The target was a bacterial DUF2442 domain-containing protein.

Target sequence: MVKITGFNVLNDYCLDLAFDNGFRGIVDLSDLAGKGIFSSWRDHNFFKDIKIGAFGELMWGDKIDLCPDSLYLKATGKQPEDIFNTLKGGNAYNA

Starting nanobody, numbered sequentially along the chain: EVQLLESGGGEVQPGGSLRLSCAASGFTFSTYRMSWYRQAPGKQREWVSTILDNGYIEYAESVKGRFTISRDNAKNTLYLQMSSLRAEDTAVYYCARVGWNTRDIRDESAVDVWGQGTLVTVKP

Folding the sequences together gives this model.
């Protein structure tokens, strides 16, 4: 379980993220933008107004939060089974 | 302690080229996002370009296709290769270290360390 320790808002819906395990990576959230609860992200000033929550999640206002483990997987491009050794026999390479 | 020292500025004719350098010291250069800014006489300082260690790069629309940002982490140096220079590119150019938790990596408020600047003059 990882926590987000820092972020920078990039162009479009991209975020530069730092995690407490030392990993740093970029996530592209454009696939979520404008869908359902994320429709508020169409206001770019709202999208840029990010807070890190007490559990290391990213928060927008009161209603949107993104799990740090999910963001970590997205930033690395790995599947959950590729990280848990019990699912696969060790190191895995994902695009 | 933390220092950013720009060099390579000077006078150039329209259409010319210059390469700016920024020597960084006092911090782990390879882990930081770095930017170039510029300030034309009588104007507000404006963002030019940002580079992350992982190869992600952004440019201001006004310089896209003419300027190239790069970095050499082994030499703790940031570069800006400028070509097809125009009179409106005349400015003091600043090297900048980007902080964390910024709402816009392209905004001046994202900068936590500034260099002293190097003057580029494109003659009319």
């Amino acid at each position: 379980m990882v926590k987000i320790t820092g972020f920078n808002v990039l162009n479009d819906y991209c975020l530069d993220l730092a995690f407490d395990n030392g990993f740093r990576g970029i996530v592209d959230l454009s696939d979520l933008a404008g869908k359902g609860i994320f429709s508020s992200w169409r206001d770019h000033n709202f999208f840029k107004d990010i807070k890190i929550g007490a559990f290391g999640e990213l928060m927008w206002g009161d209603k949107i939060d993104l799990c740090p483990d999910s963001l970590y997987l997205k930033a690395t491009g790995k599947q959950p089974e590729d990280i848990f050794n019990t699912l696969k026999g060790g190191n895995a390479y994902n695009a | 302690e933390v220092q950013l020292l720009e060099s390579g500025g000077g006078e150039v004719q329209p259409g010319g080229s210059l390469r700016l350098s920024c020597a960084a010291s006092g911090f782990t250069f390879s882990t930081y996002r770095m930017s170039w800014y510029r300030q034309a006489p009588g104007k507000q300082r404006e963002w030019v370009s940002t580079i992350l260690d992982n190869g992600y790069i952004e440019y201001a629309e006004s310089v896209k296709g003419r300027f190239t940002i790069s970095r050499d982490n082994a030499k703790n140096t940031l570069y800006l290769q400028m070509s097809s220079l125009r009179a409106e590119d005349t400015a003091v150019y600043y090297c900048a270290r980007v902080g964390w938790n910024t709402r816009d990596i392209r905004d001046e408020s994202a900068v936590d360390v500034w260099g002293q600047g190097t003057l580029v003059t494109v003659k009319p």

All structures and binding effects here were computed rather than measured, so experiments might show something different.

In the first candidate, Arg103Lys/Asp104Ser in the binder's CDR3 loop decreased the predicted affinity. Arg103 had hydrogen-bonded to the backbone of target Asn45 and rested against target Lys48, which formed a salt bridge with Asp104. The new lysine stayed against Lys48 and paired with target Asp49, but the Asn45 bond was gone, and the small, neutral serine only grazed target Val9 and Lys48. The new charge pair apparently did not repay those losses. The starting nanobody remained the working design.

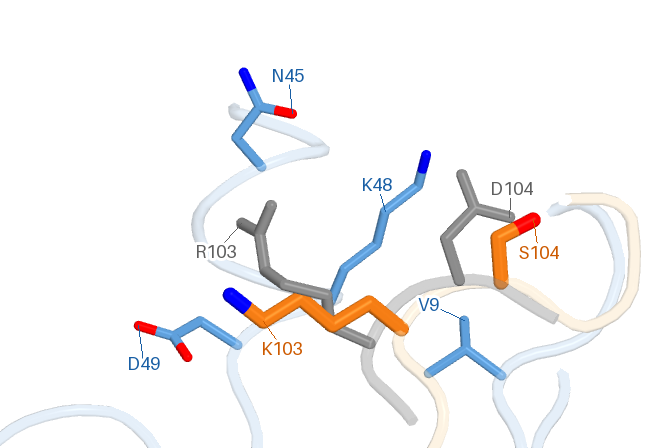
Arg103Lys/Asp104Ser beside target Val9, Asn45, Lys48 and Asp49, with old side chains gray, new ones orange and target residues blue. Only one of the repeated predictions is pictured each time, with dashes for its possible hydrogen bonds; a bond that most other predictions lack is treated as absent in the text.

In silico, the affinity of the Trp100Asn/Thr102Ile candidate declined steeply relative to the working design. In CDR3, Trp100 had lain across target Gly6, Phe7, Asn8, Ala18 and Arg24, while Thr102 made backbone hydrogen bonds with target Phe7 and Val9 and also bonded to Asn8. The candidate could not be placed reliably, so its contacts were unknown. Plausibly, asparagine was too small to replace the indole ring, or isoleucine missed threonine's hydroxyl. Neither substitution was kept.

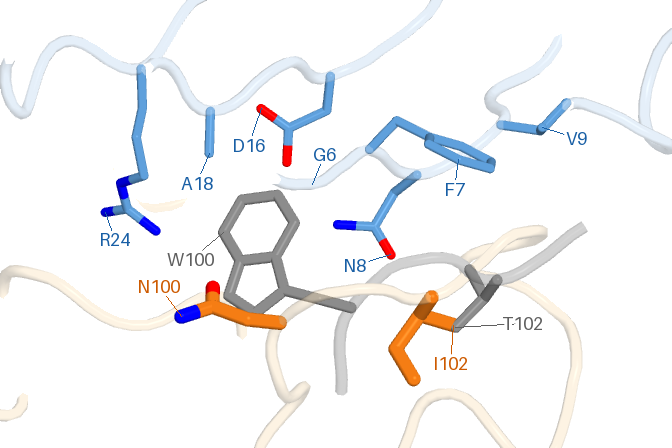
Trp100Asn/Thr102Ile with target Gly6 through Val9, Ala18 and Arg24.

The computed binding call for Thr102Asn/Arg103Trp was a large loss, and the pair was dropped. These CDR3 neighbors had linked the binder to the target's Phe7 to Val9 strand and to its helical Asn45 and Lys48. No trustworthy binding geometry emerged. Asparagine is polar but lacks threonine's branched shape, and tryptophan is rigid where arginine is flexible, so either could have disturbed the loop.

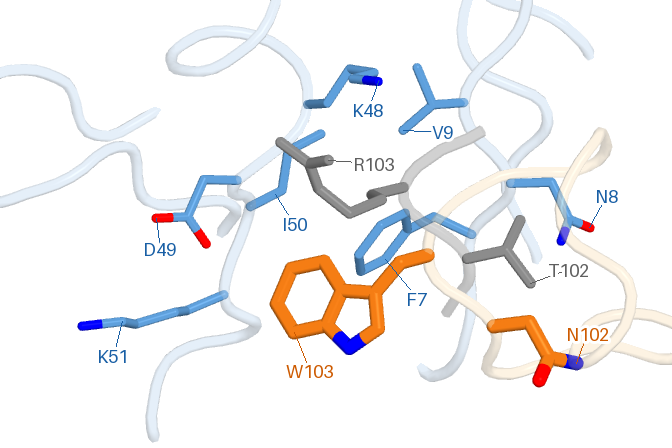
Thr102Asn/Arg103Trp with target Phe7 through Val9 and Lys48 through Lys51.

The predicted outcome of Leu52Gly/Gly99Asp was a severe loss of binding. Leu52 in CDR2 had leaned on target Asp16 and Ile26, and the backbone of Gly99 in CDR3 had hydrogen-bonded to target Asn8. The new complex was too uncertain to interpret. Removing leucine's side chain may have left a gap, while aspartate may have crowded or constrained a position suited to glycine. The working design stayed as it was.

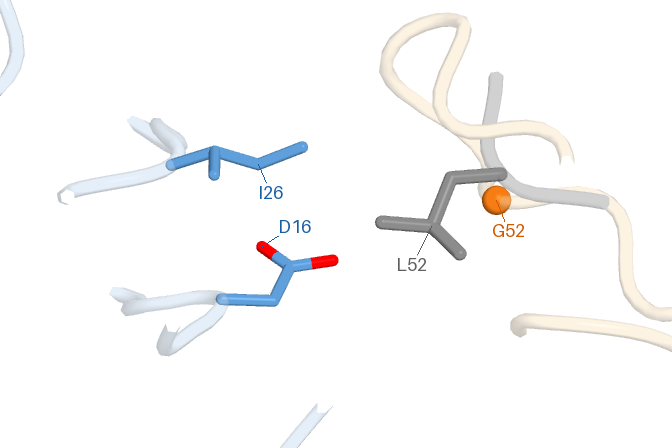
Leu52Gly beside target Asp16 and Ile26.

When Arg33Phe/Tyr56His was introduced, the prediction was tighter binding. Arg33 in CDR1 had formed a salt bridge with target Asp16, but also sat near the like charge of target Arg24. Phenylalanine packed against both and against target Leu10, suggesting that a neutral ring suited this patch of mixed charge. In CDR2, Tyr56 had touched target Leu10 and Ile26, whereas histidine found no lasting partner.

Binder Leu52 also lost its packing on Asp16 and Ile26, and binder Asp104 its salt bridge to target Lys48, so those contacts seemed dispensable here. Although neither substitution was tested alone, together they became the working design.

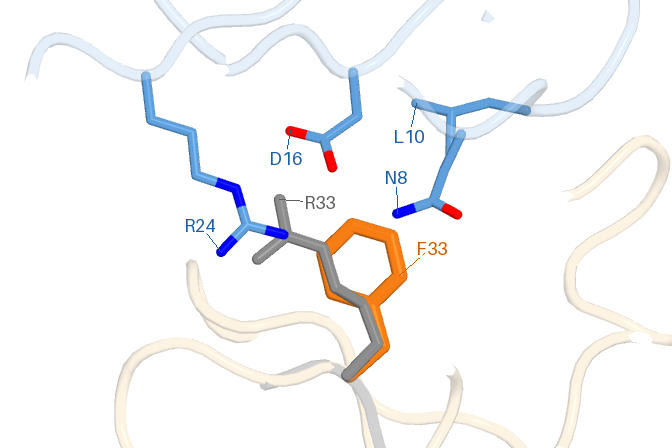
Arg33Phe among target Asn8, Leu10, Asp16 and Arg24.

Within the binder, the Asn54Ile/Trp100Asn change sharply decreased the modelled affinity. Asn54 in CDR2 had only brushed target Ile26, while Trp100 had covered target Gly6, Phe7, Ala18 and Arg24. With no dependable structure for the candidate, the missing ring was the likelier cause, since Trp100Asn had now fared badly alongside different partners. Both substitutions were discarded.

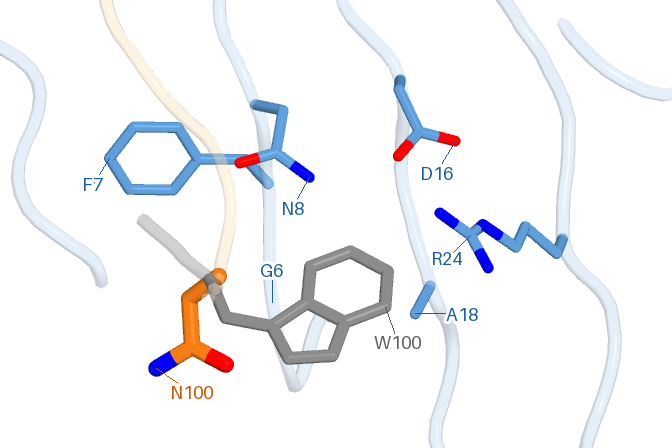
Trp100Asn with target Gly6, Phe7, Ala18 and Arg24.

In silico, the Asp53Arg/Val98Gln candidate's affinity fell below that of the working design. Asp53 in CDR2 had formed a salt bridge with target Arg24. Reversing its charge switched the partner to target Asp16, with the arginine lying against Arg24. In CDR3, Val98 had made no stable target contact, and glutamine scarcely reached target Asn8. Binder Trp100 gained packing on target Asp16 and Leu17, while binder Thr102 lost its packing on Asn8. These exchanges did not clearly explain the decline, though adjacent positive charges may have contributed. The candidate was set aside.

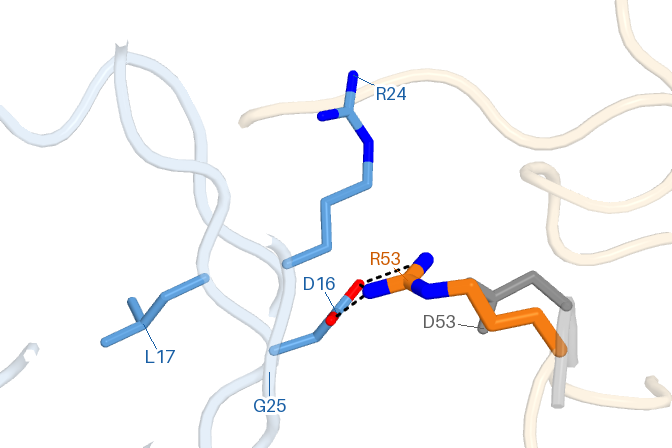
Asp53Arg beside target Asp16, Leu17, Arg24 and Gly25.

For Phe33Gln/Leu52Tyr, the predicted binding call was a heavy loss. Phe33 had packed against target Leu10, Asp16 and Arg24, and Leu52 had made only glancing contact with Leu10. The candidate's position on the target was unresolved. Glutamine gave up the aromatic face, and tyrosine may have been too bulky for its site, but the effects could not be separated. Neither was carried forward.

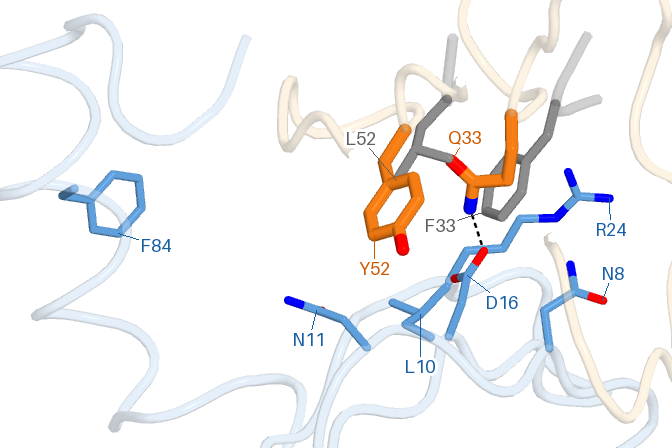
Phe33Gln/Leu52Tyr with target Asn8, Leu10, Asn11, Asp16 and Arg24.

The modelled outcome of Trp100Leu/Asn101Ile was a large loss of binding, leaving the working design unchanged. Next to Trp100 and its broad contact patch, binder Asn101 had packed on target Phe7 and hydrogen-bonded to that residue's backbone through both its own backbone and its side chain. No reliable complex was obtained. Isoleucine cannot make the side-chain bond, and leucine offers less surface than tryptophan, so hydrophobicity alone seemed insufficient here.

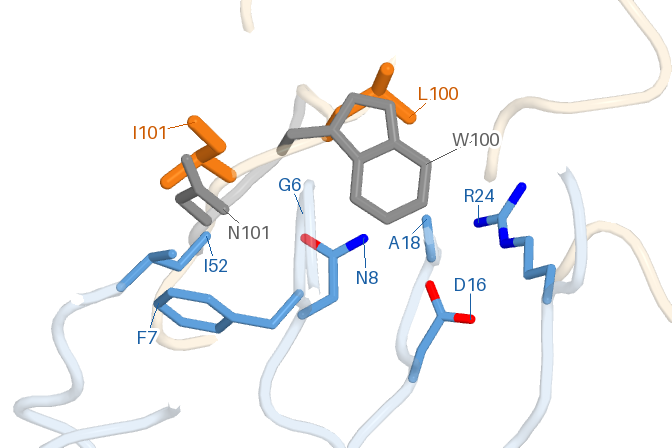
Trp100Leu/Asn101Ile with target Gly6, Phe7, Ala18, Arg24 and Ile52.

Introducing His56Trp/Ile105Val gave tighter predicted binding. Where histidine had lacked a steady contact, the larger tryptophan reached target Leu10 and Ile26, nonpolar side chains well suited to an aromatic ring. In CDR3, valine kept isoleucine's packing on target Asn8 and Leu10 and added a backbone hydrogen bond with target Val9, perhaps because the shorter side chain let the backbones approach.

Elsewhere, binder Asp104 regained its salt bridge with target Lys48, binder Leu52 met target Arg24, and binder Arg106 met target Asn11, while binder Asp53 lost its salt bridge to Arg24. The gain belonged to the pair, which entered the working design.

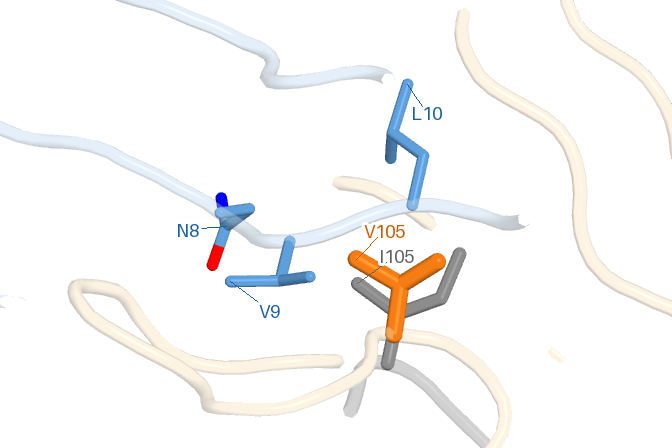
Ile105Val beside target Asn8, Val9 and Leu10.

The binder's Leu52Lys/Thr102Met change greatly decreased its computed affinity. Leu52 had rested on target Arg24. Lysine instead packed on target Asp16 and Ile26 and formed a salt bridge with Asp16, but brought its positive charge close to Arg24. Methionine preserved Thr102's backbone bonds to target Asn8 and Val9, yet lost the side-chain hydrogen bond and packing with Asn8. Binder Gly99 gained a backbone bond to Asn8. Repulsion, the missing threonine contacts or both probably outweighed the additions, and the candidate was dropped.

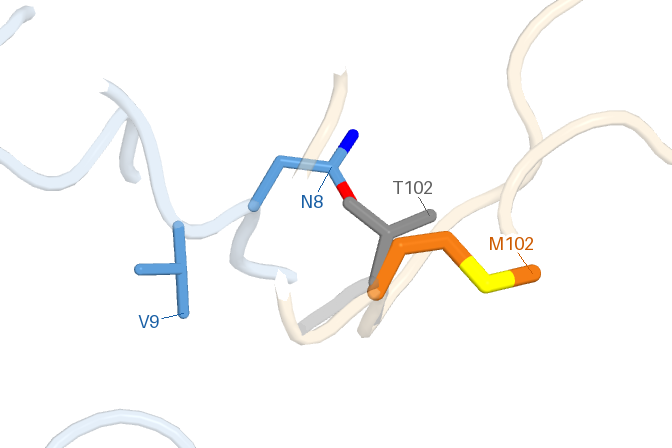
Thr102Met beside target Asn8 and Val9.

In silico, the affinity of Trp100Val/Thr102Ser dropped far below that of the working design, which was retained. The candidate had no credible placement, so only chemistry offered an explanation. Valine was probably too small to span the target surface from Gly6 and Phe7 to Ala18 and Arg24. Serine kept a hydroxyl but lacked threonine's methyl group, which may have helped it fit against target Asn8.

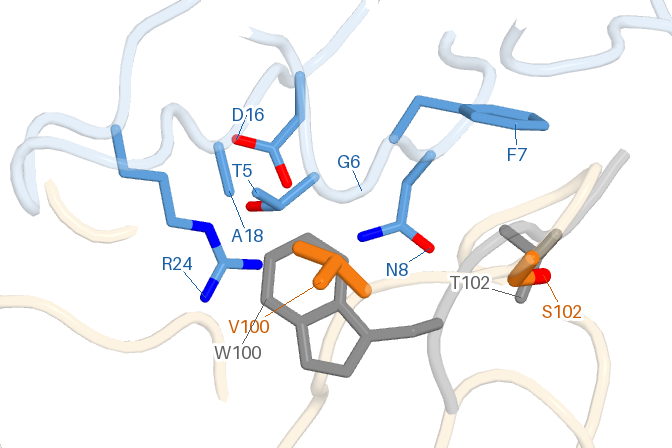
Trp100Val/Thr102Ser with target Thr5 through Asn8, Ala18 and Arg24.

The modelled binding call for Tyr32Asn/Trp100Tyr was a major loss. Tyr32 in CDR1 had only skimmed target Arg24, one of the residues under Trp100. The new contacts could not be established. Even an aromatic replacement may have failed to match the indole's size and shape, although Tyr32 might also have supported the binder's own loops. Neither substitution was adopted.

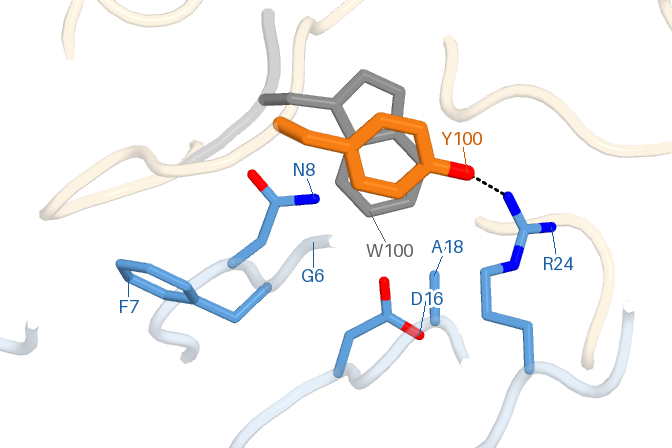
Trp100Tyr with target Gly6, Phe7, Ala18 and Arg24.

The computed outcome of Asn101Arg/Thr102Ser was a steep loss of binding. The original residues had run along target Phe7, Asn8 and Val9, making backbone and side-chain hydrogen bonds. Although the candidate's geometry was uncertain, a long, charged arginine seemed unlikely to reproduce asparagine's short reach to the Phe7 backbone, and serine favors an extended strand less than threonine does. The pair was discarded.

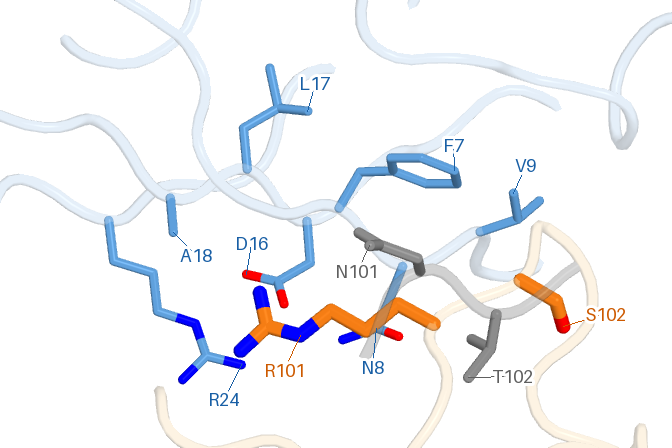
Asn101Arg/Thr102Ser with target Phe7 through Val9, Asp16 and Arg24.

With Asn101Arg/Asp104Gly introduced, the expected binding was much looser. The substitutions removed the amide that had bonded to target Phe7 and the carboxylate that had paired with target Lys48, and no convincing complex resulted. Because an earlier candidate had improved while losing that salt bridge, the replacement of Asn101 or added flexibility from glycine seemed the likelier cause. The working design was kept.

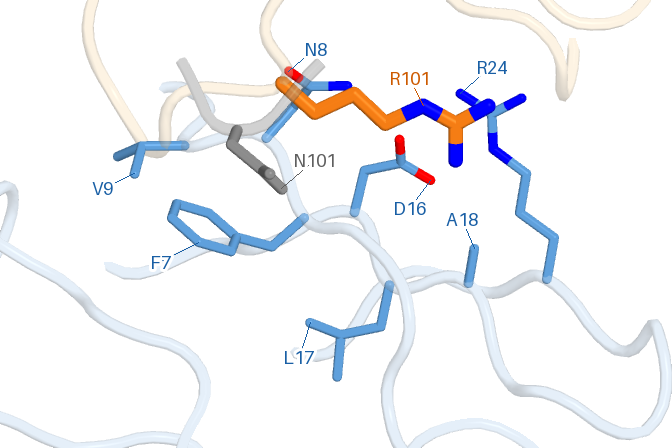
Asn101Arg with target Phe7 through Val9, Asp16 and Arg24.

Within the binder, the Phe33Tyr/Asn54Gln change increased the predicted affinity. Phe33 had been packing on target Asn8, Leu10 and Asp16. Tyrosine kept the Leu10 and Asp16 contacts and hydrogen-bonded to Asp16, engaging the acid without bringing a positive charge near target Arg24. Asn54 had just grazed target Ile26, and glutamine made no persistent contact.

Binder Gly99 gained a backbone hydrogen bond to Asn8 and binder Arg103 a hydrogen bond to target Asn45, while binder Leu52 and Thr102 lost their packing on Arg24 and Asn8, respectively. The tyrosine hydroxyl was a plausible contributor, though its effect was not isolated. Both substitutions were carried forward.

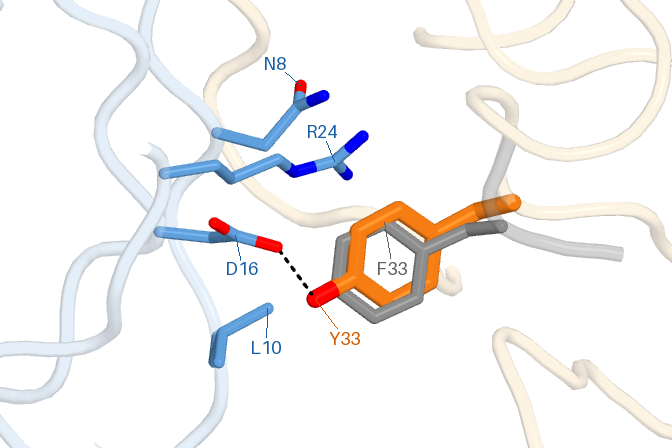
Phe33Tyr among target Asn8, Leu10, Asp16 and Arg24.

That candidate was the best overall, differing from the start by Arg33Tyr/Asn54Gln/Tyr56Trp/Ile105Val. It was predicted to bind far better than the starting nanobody, and its interface was modelled with confidence.

Final sequence: EVQLLESGGGEVQPGGSLRLSCAASGFTFSTYYMSWYRQAPGKQREWVSTILDQGWIEYAESVKGRFTISRDNAKNTLYLQMSSLRAEDTAVYYCARVGWNTRDVRDESAVDVWGQGTLVTVKP

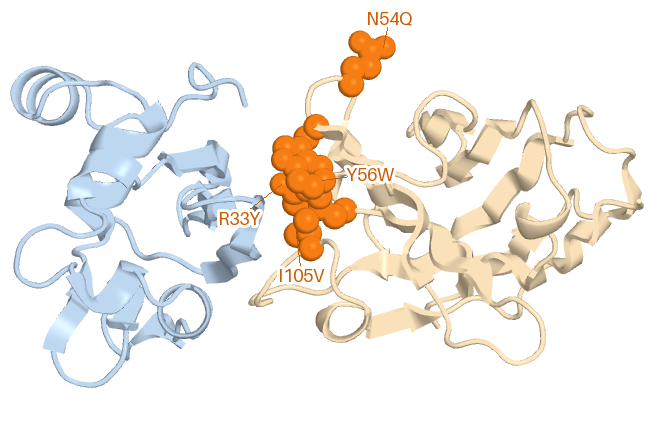
The whole final complex, with the target pale blue, the binder pale orange and side chains that differ from the start as orange spheres.

The predictions favored a binder whose CDR3 lay along the target strand from Gly6 to Leu10. This meant a broad tryptophan ring at position 100, the short polar side chains of Asn101 and Thr102 for hydrogen bonding, glycine at 99 and a compact hydrophobic valine at 105. Binder Arg103 and Asp104 added polar contacts with target Asn45 and Lys48. Outside CDR3, the predictions favored aromatic rings against target Leu10: tryptophan at binder position 56, and tyrosine at 33, where it could also bond to target Asp16.

They disfavored every candidate that replaced binder Leu52, Trp100, Asn101 or Thr102, although substitutions always came in pairs, so individual blame remained an inference. They also appeared to disfavor reaching for target Asp16 with a positive charge from binder position 33, 52 or 53, probably because target Arg24 lay close by. A neutral aromatic hydrogen-bond donor at position 33 was the better predicted match for that patch.